The target is a gamma-glutamylcyclotransferase AIG2-like domain-containing protein from Legionella: MTLKYRNAFLLLFALSLPVYAKGNPEAQTCRPPADIKLSQFIIGYGSLMKEESKREDSANVGDNIPIYVTGFERGWIEHSTDPRFGTTYLGVKAKPDVTMNAVYFKLKVSADLFNYDKRENTYCRVNVPKEKIQSLTKDPLPEGQYWIYTTLADNALPSTQYPLVQSYVDIFLSGCFELEKKYKLHDFAKGCVKTTGNWSGSWVNDRVHPRTAVDDVPYVAEVDSLISDTLPQYYNSIKIE

The starting design is a 64-residue minibinder: MSELEKELDAAYAELKRLRRESNAALAAGDFEKFFRVKKQAEEALKEYNRVQKKAGYDPGSGRI

This is the structural model for those sequences.
Amino acid sequence: MTLKYRNAFLLLFALSLPVYAKGNPEAQTCRPPADIKLSQFIIGYGSLMKEESKREDSANVGDNIPIYVTGFERGWIEHSTDPRFGTTYLGVKAKPDVTMNAVYFKLKVSADLFNYDKRENTYCRVNVPKEKIQSLTKDPLPEGQYWIYTTLADNALPSTQYPLVQSYVDIFLSGCFELEKKYKLHDFAKGCVKTTGNWSGSWVNDRVHPRTAVDDVPYVAEVDSLISDTLPQYYNSIKIE
Amino acid sequence: MSELEKELDAAYAELKRLRRESNAALAAGDFEKFFRVKKQAEEALKEYNRVQKKAGYDPGSGRI
Repeated sequence: MTLKYRNAFLLLFALSLPVYAKGNPEAQTCRPPADIKLSQFIIGYGSLMKEESKREDSANVGDNIPIYVTGFERGWIEHSTDPRFGTTYLGVKAKPDVTMNAVYFKLKVSADLFNYDKRENTYCRVNVPKEKIQSLTKDPLPEGQYWIYTTLADNALPSTQYPLVQSYVDIFLSGCFELEKKYKLHDFAKGCVKTTGNWSGSWVNDRVHPRTAVDDVPYVAEVDSLISDTLPQYYNSIKIE
Repeated sequence: MSELEKELDAAYAELKRLRRESNAALAAGDFEKFFRVKKQAEEALKEYNRVQKKAGYDPGSGRI
């Protein structure tokens, strides 16, 4: 190979491989640039599944649209930072060929992406190519940029100090049932459980005295039935607090 | 301890006090007091969460 191929090797690899991997992986920030002239969409997979919870501090957003997203694995992998009412939250990590159900929603003001970056300051924002996203409605995916917030730290699993808390599980799964009913989806809420890893016996029922949320949570009976049916190994050991 | 951490500890202590009072009312069969104090505890939780955010703890963690 001549000198031209050595320079073309940089061009070849730069043009075909490193447009998104070219950000040096060690130097790739969790805040890659966005083209704010394009529509901006957030992929939600936890409490953002529920419209009321999403809108508590995100007023200028579109409705949740149900999707499958490939390349990320959802799990109970992130501890709260305040040990008062320690909690394990949902997060995602990149994992090739893994598919989970989720939502996307539009940021009605594209520059609000940077406000979402502040909101999700412990997470890494990652671009998701549209070919990794399948709409579960008949409408095609809108043109624009799609973003998911991923867990940076090593997995922090449920424990006595940082359990799963029922009030957060209720927000997540009631959001899944909300989408299932609205869009007439087959087993979407079941999919929320089945595509989530790191369920645990370290689980408290805080419904009488919620650690975090006081939101109205519909579908509680359906959530209980779903947990009983899909997670029977944990259901009977959930500790009431 | 910072003034914000002291404020957060006080909010946490008040929330726990109200929850204990609510539980004591339930155990005594005083359902009117139970629901009234439980509602006060719900407001105290909102205050606790506000101070959490102000103190630099990230209540947005898990809001994904």

The site consists mostly of target loops. The binder's two helices meet target Thr81 to Phe85 and Val208 to Thr212, while its tail reaches target Tyr45, Glu120 and Tyr123. All structures and outcomes here come from a structural model, so they are plausible predictions that no experiment has checked. Each step makes its swaps in the template, the best design so far.

## Step 1: Positions 57 and 63

What happens when the binder's tail takes Tyr57 to Ser and Arg63 to Leu?

Predicted binding is reduced. In the template, Tyr57 rests against target Thr81 and Asp82, and Arg63 forms a salt bridge with target Glu56. Losing either could matter, but the model cannot place this variant reliably.

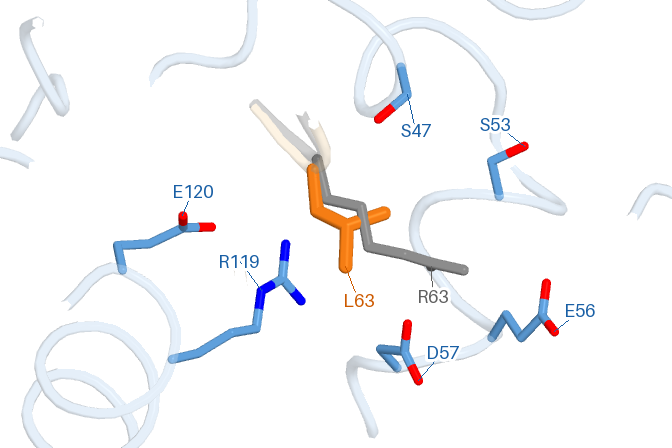
Binder Arg63 to Leu, with the old side chain gray, the new one orange, and target residues including Glu56, Asp57 and Arg119 blue. Each close-up shows one of several predicted models, with close polar atoms joined by dashes; some don't hold up in repeat predictions, and the text doesn't count them.

## Step 2: Position 22

Does Ser22 to Thr, in the first helix, make a difference?

Predicted binding is unchanged. Threonine's extra methyl group turns a glancing contact with target His209 into packing, and binder Arg63 pairs with target Asp57, without evident benefit.

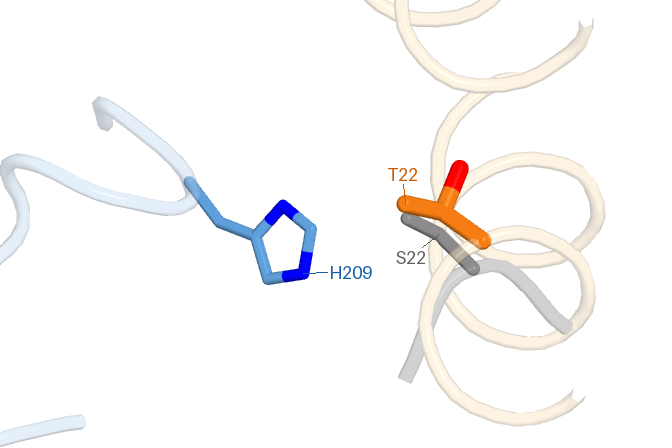
Ser22 to Thr beside target His209.

## Step 3: Positions 49 and 57

How does Asn49 to Ser, in the second helix, fare with Tyr57 to Phe?

The pair leaves predicted binding about the same. Ser49 only grazes target Ala213. Phe57 keeps the packing against target Thr81 and Asp82, suggesting that tyrosine's hydroxyl is dispensable.

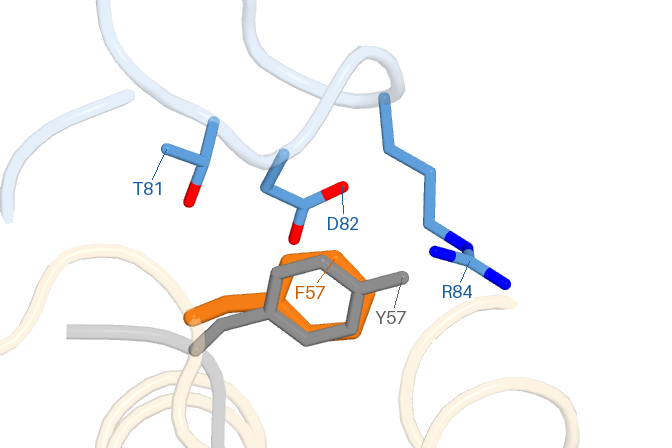
Tyr57 to Phe near target Thr81, Asp82 and Arg84.

## Step 4: Positions 57 and 60

What follows from the tail swaps Tyr57 to His and Gly60 to Tyr?

Predicted binding holds steady. Histidine, another flat ring, preserves the packing and adds a hydrogen bond to target Thr81. Position 60 makes little contact before or after.

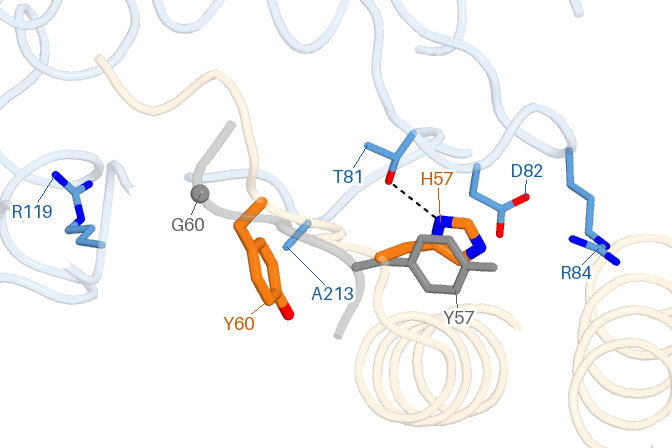
Tyr57 to His and Gly60 to Tyr, with target Thr81, Asp82 and Ala213.

## Step 5: Positions 9 and 45

What about one swap in each helix, Asp9 to Phe and Leu45 to Tyr?

Together they reduce predicted binding. Binder Asp9 and Glu5 both had salt bridges to target Arg84, and both bridges disappear. The new tyrosine trades packing against target Thr212 for contacts with Arg211 and Ala213. Lost charge pairing is a likely cause, though the tyrosine may contribute.

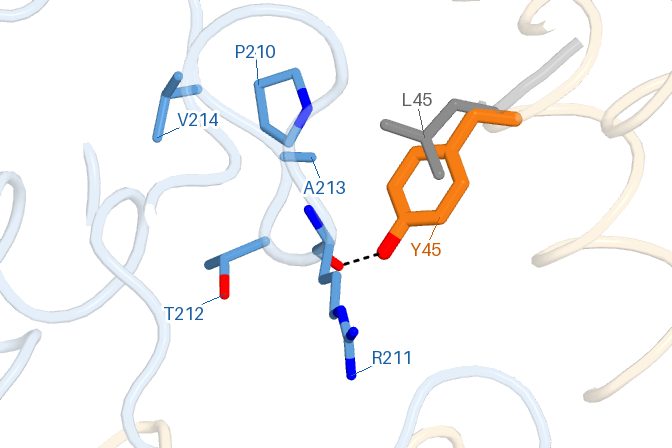
Binder Leu45 to Tyr beside target Arg211, Thr212 and Ala213.

## Step 6: Positions 57 and 61

How does the design respond to Tyr57 to Thr with Ser61 to Leu?

Predicted binding is reduced, and the modelled arrangement is too uncertain to read. Threonine removes the ring that lay against target Thr81 and Asp82, while leucine adds bulk where serine skimmed target Tyr89. Either could be responsible.

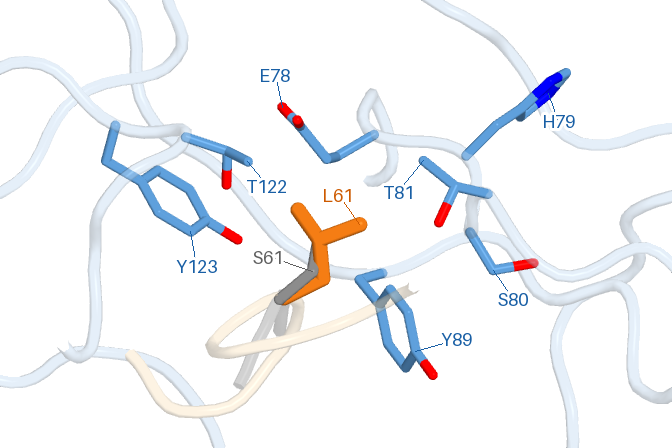
Ser61 to Leu near target Tyr89, Thr122 and Tyr123.

## Step 7: Position 9

What does Asp9 to Lys do on its own?

It reduces predicted binding. No dependable structure emerges, but the swap replaces an acidic partner of target Arg84 with a positive charge, so attraction probably gives way to repulsion.

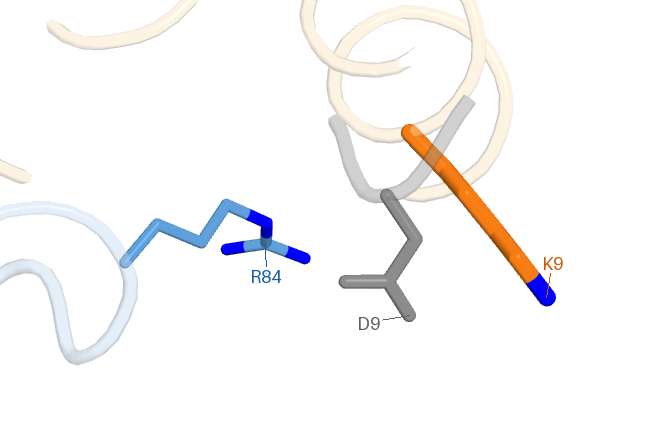
Asp9 to Lys with target Arg84.

## Step 8: Positions 22 and 58

Do Ser22 to Asn and, in the tail, Asp58 to Pro alter the prediction?

Predicted binding stays level. Before and after, position 22 only brushes target His209 and position 58 only brushes target Thr81, so little seems to be at stake.

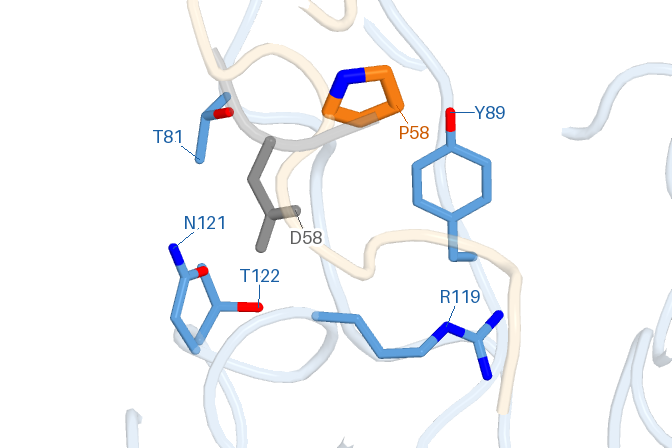
Asp58 to Pro near target Thr81, Arg119 and Asn121.

## Step 9: Positions 42 and 61

What comes of Glu42 to Leu, in the second helix, with Ser61 to His?

There is no real change in predicted binding. Leu42 scarcely reaches target Asp215. His61 engages more than serine did, meeting target Thr212 and hydrogen bonding through its backbone to target Tyr89, yet the added contacts bring no advantage.

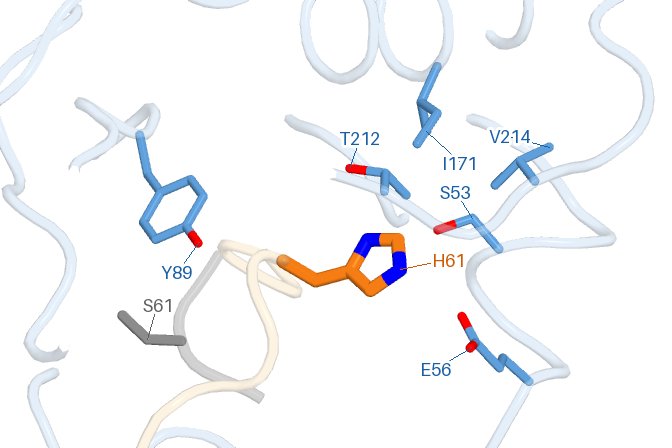
Ser61 to His near target Tyr89 and Thr212, with the old binder overlaid on the new pose.

## Step 10: Positions 12 and 64

What if the first helix takes Tyr12 to Asp and the tail's tip takes Ile64 to Asn?

Predicted binding is unchanged. Binder positions 12 and 15 lose contact with target Phe85, while binder Lys46 gains a salt bridge to target Asp215. Asn64 packs less extensively than isoleucine but keeps the backbone hydrogen bonds to target Tyr45 and Gly46, and bonds further to Tyr45. Gains and losses may cancel.

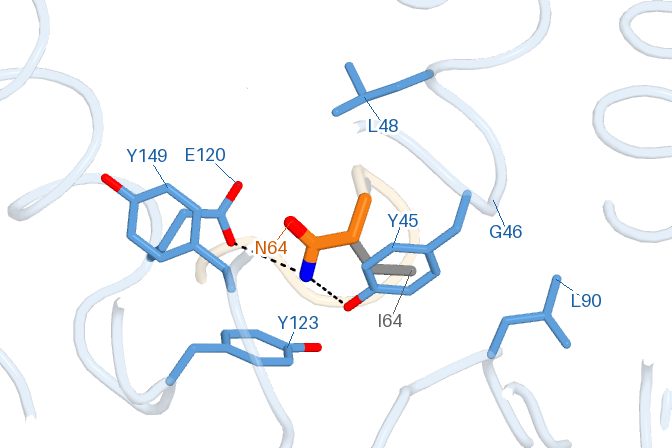
Ile64 to Asn among target Tyr45, Gly46 and Tyr123.

## Step 11: Positions 34 and 49

How do Phe34 to Ile and Asn49 to Asp, both in the second helix, turn out?

They leave predicted binding where it was. Phe34 had only a faint contact with target Val208, and neither new residue touches the target consistently. The starting design is still the template.

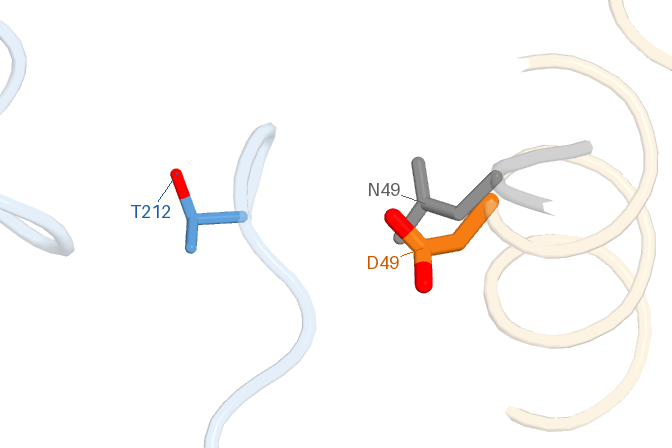
Asn49 to Asp with target Thr212.

## Step 12: Position 41

What is the effect of Ala41 to His in the second helix?

Predicted binding is improved, and this design becomes the template. Histidine reaches target His209, where alanine made no lasting contact. Nearby, binder Ser22 replaces Asn23 in hydrogen bonding to His209, binder Arg19 leaves target Pro210 for a salt bridge with Glu241, and binder Phe34 settles against target Val208. The larger side chain appears to fill a gap.

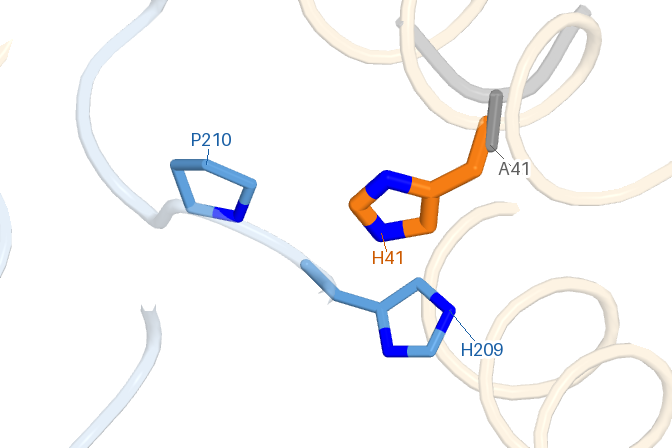
Ala41 to His beside target His209 and Pro210.

## Step 13: Positions 12 and 19

Where do Tyr12 to Leu and Arg19 to Val, in the first helix, lead?

Predicted binding is sharply reduced. Leu12 still lies against target Arg84 and Phe85 but lacks tyrosine's hydrogen bond to the Arg84 backbone. Val19 touches target His209 but cannot pair with Glu241. Since position 12 tolerated aspartate earlier, the lost salt bridge is the likelier cause, though neither swap is tested alone.

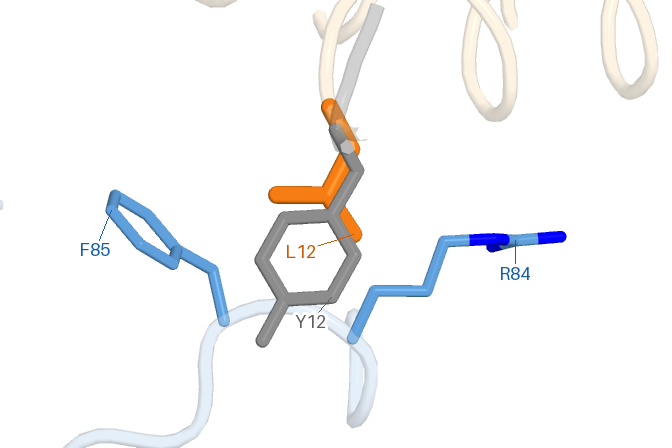
Tyr12 to Leu beside target Arg84 and Phe85.

## Step 14: Position 61

Does Ser61 to Asn in the tail matter?

Predicted binding is much the same. A slight touch on target Tyr89 becomes a hydrogen bond from the binder's backbone, as with histidine earlier, again without benefit.

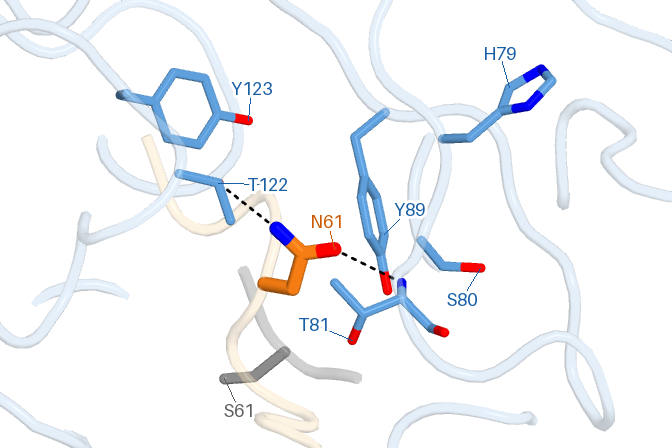
Ser61 to Asn near target Tyr89, with the old binder overlaid on the new pose.

## Step 15: Positions 12 and 45

What results from Tyr12 to Phe with Leu45 to Val?

The pair improves predicted binding, and both swaps join the template. Phe12 gives up tyrosine's hydrogen bond but stays against target Arg84 and Phe85. Val45 keeps contact with target Arg211 and Thr212, while binder Lys46 takes over at Ala213. Smaller side chains may let the helices seat better, but the contacts offer no clear explanation.

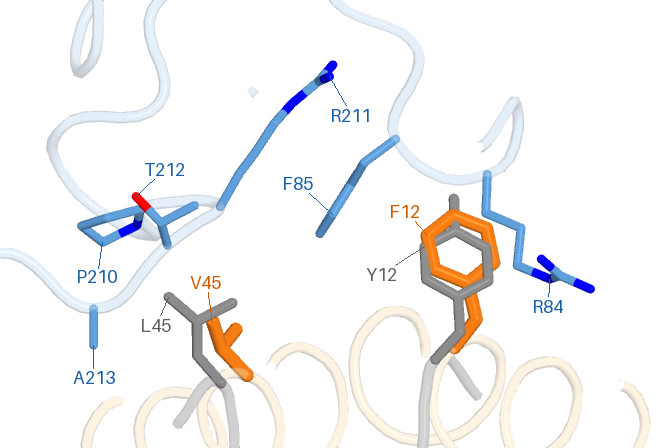
Tyr12 to Phe and Leu45 to Val, with target Arg84, Phe85, Arg211 and Thr212.

## Step 16: Position 9

How does the template take Asp9 to Ser?

Predicted binding is greatly reduced. Short, neutral serine cannot keep the salt bridge to target Arg84, and binder Tyr48 also loses its packing there. Aspartate may hold that arginine in position, which fits the setbacks with phenylalanine and lysine.

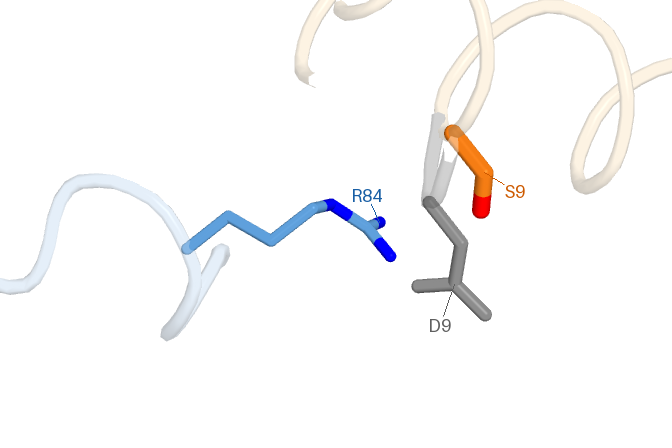
Asp9 to Ser with target Arg84.

## Step 17: Positions 41 and 64

What do His41 to Arg and Ile64 to Lys bring?

The result is reduced predicted binding. Arg41 still meets target His209 and adds a hydrogen bond to the Pro210 backbone. Lys64 gains a salt bridge to target Glu78 but loses packing against Leu90 and Glu120. Burying long, charged side chains may cost more than the new bonds repay, at either position.

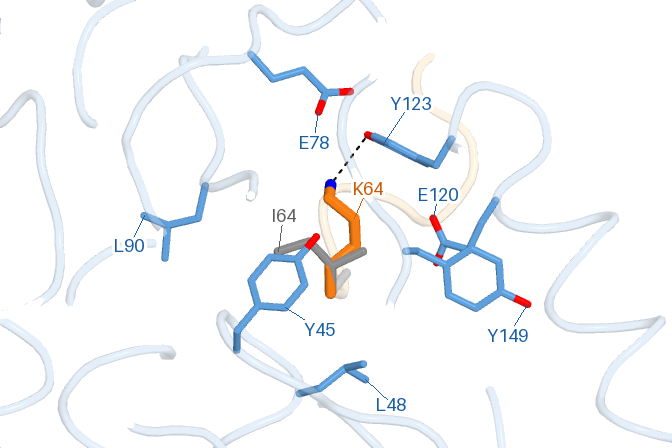
Ile64 to Lys among target Tyr45, Glu78, Leu90 and Tyr123.

## Step 18: Positions 49 and 59

What happens with Asn49 to His and, in the tail, Pro59 to Asp?

Predicted binding is improved, and both swaps are kept. His49 hydrogen bonds to the backbone of target Arg211, which asparagine only grazed. Asp59, like proline, makes no lasting contact, but the tail rearranges: the backbone of binder Gly62 switches from target Ser47 and Tyr123 to target Asp57 and Arg119. The gain could come from histidine's reach, a tail freed of proline's constraint, or both.

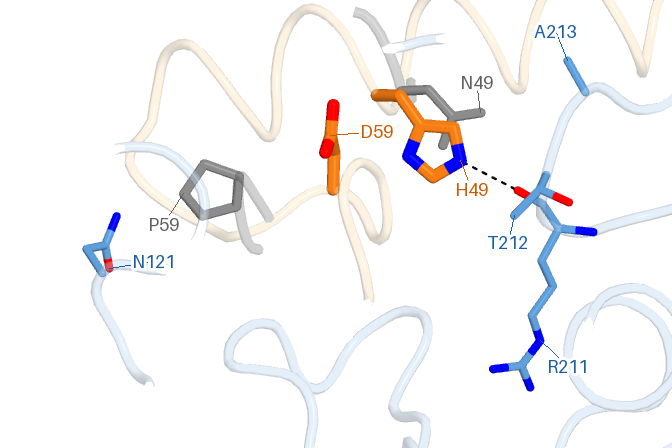
Asn49 to His and Pro59 to Asp, with target Asn121, Arg211, Thr212 and Ala213.

## What the predictions favor

The best design carries Tyr12 to Phe, Ala41 to His, Leu45 to Val, Asn49 to His and Pro59 to Asp, and its predicted binding is greatly improved over the start: MSELEKELDAAFAELKRLRRESNAALAAGDFEKFFRVKKQHEEAVKEYHRVQKKAGYDDGSGRI

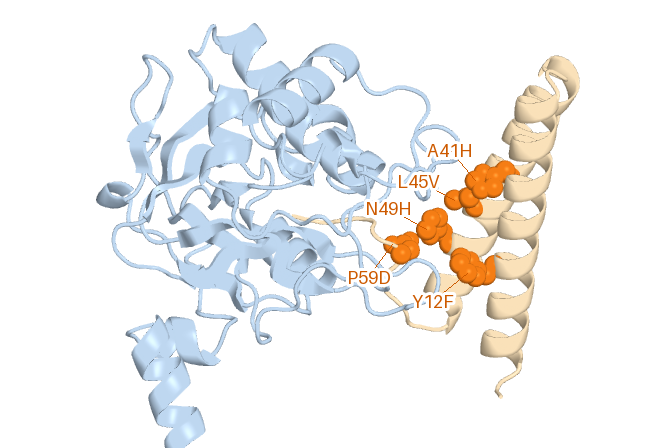
The final complex, with the target pale blue, the binder pale orange and the swapped side chains as orange spheres.

Around target Arg84 and Phe85, the predictions favor charge pairing surrounded by nonpolar packing. Binder Asp9 and Glu5 supply the charge, and Leu8, Phe12, Leu15 and Tyr48 the packing. A ring at binder position 57 appears to suit target Thr81 and Asp82.

Around target His209, they favor histidine at binder position 41, the only gain traced to a single swap, and probably Arg19 to pair with target Glu241. Binder Val45 and His49 appear to suit the loop around target Arg211, though each arrives with another swap.

In the tail, binder Arg63 ends up paired with target Glu78, and Ile64 bonds backbone to backbone with target Tyr45 through Leu48. A neutral side chain seems the safer choice at that tip.

Above all, the predictions argue against replacing Asp9. Less certainly, because the evidence comes from paired swaps, they discourage removing Arg19 or Arg63, putting a small polar residue at position 57, or adding positive charge at positions 41 and 64.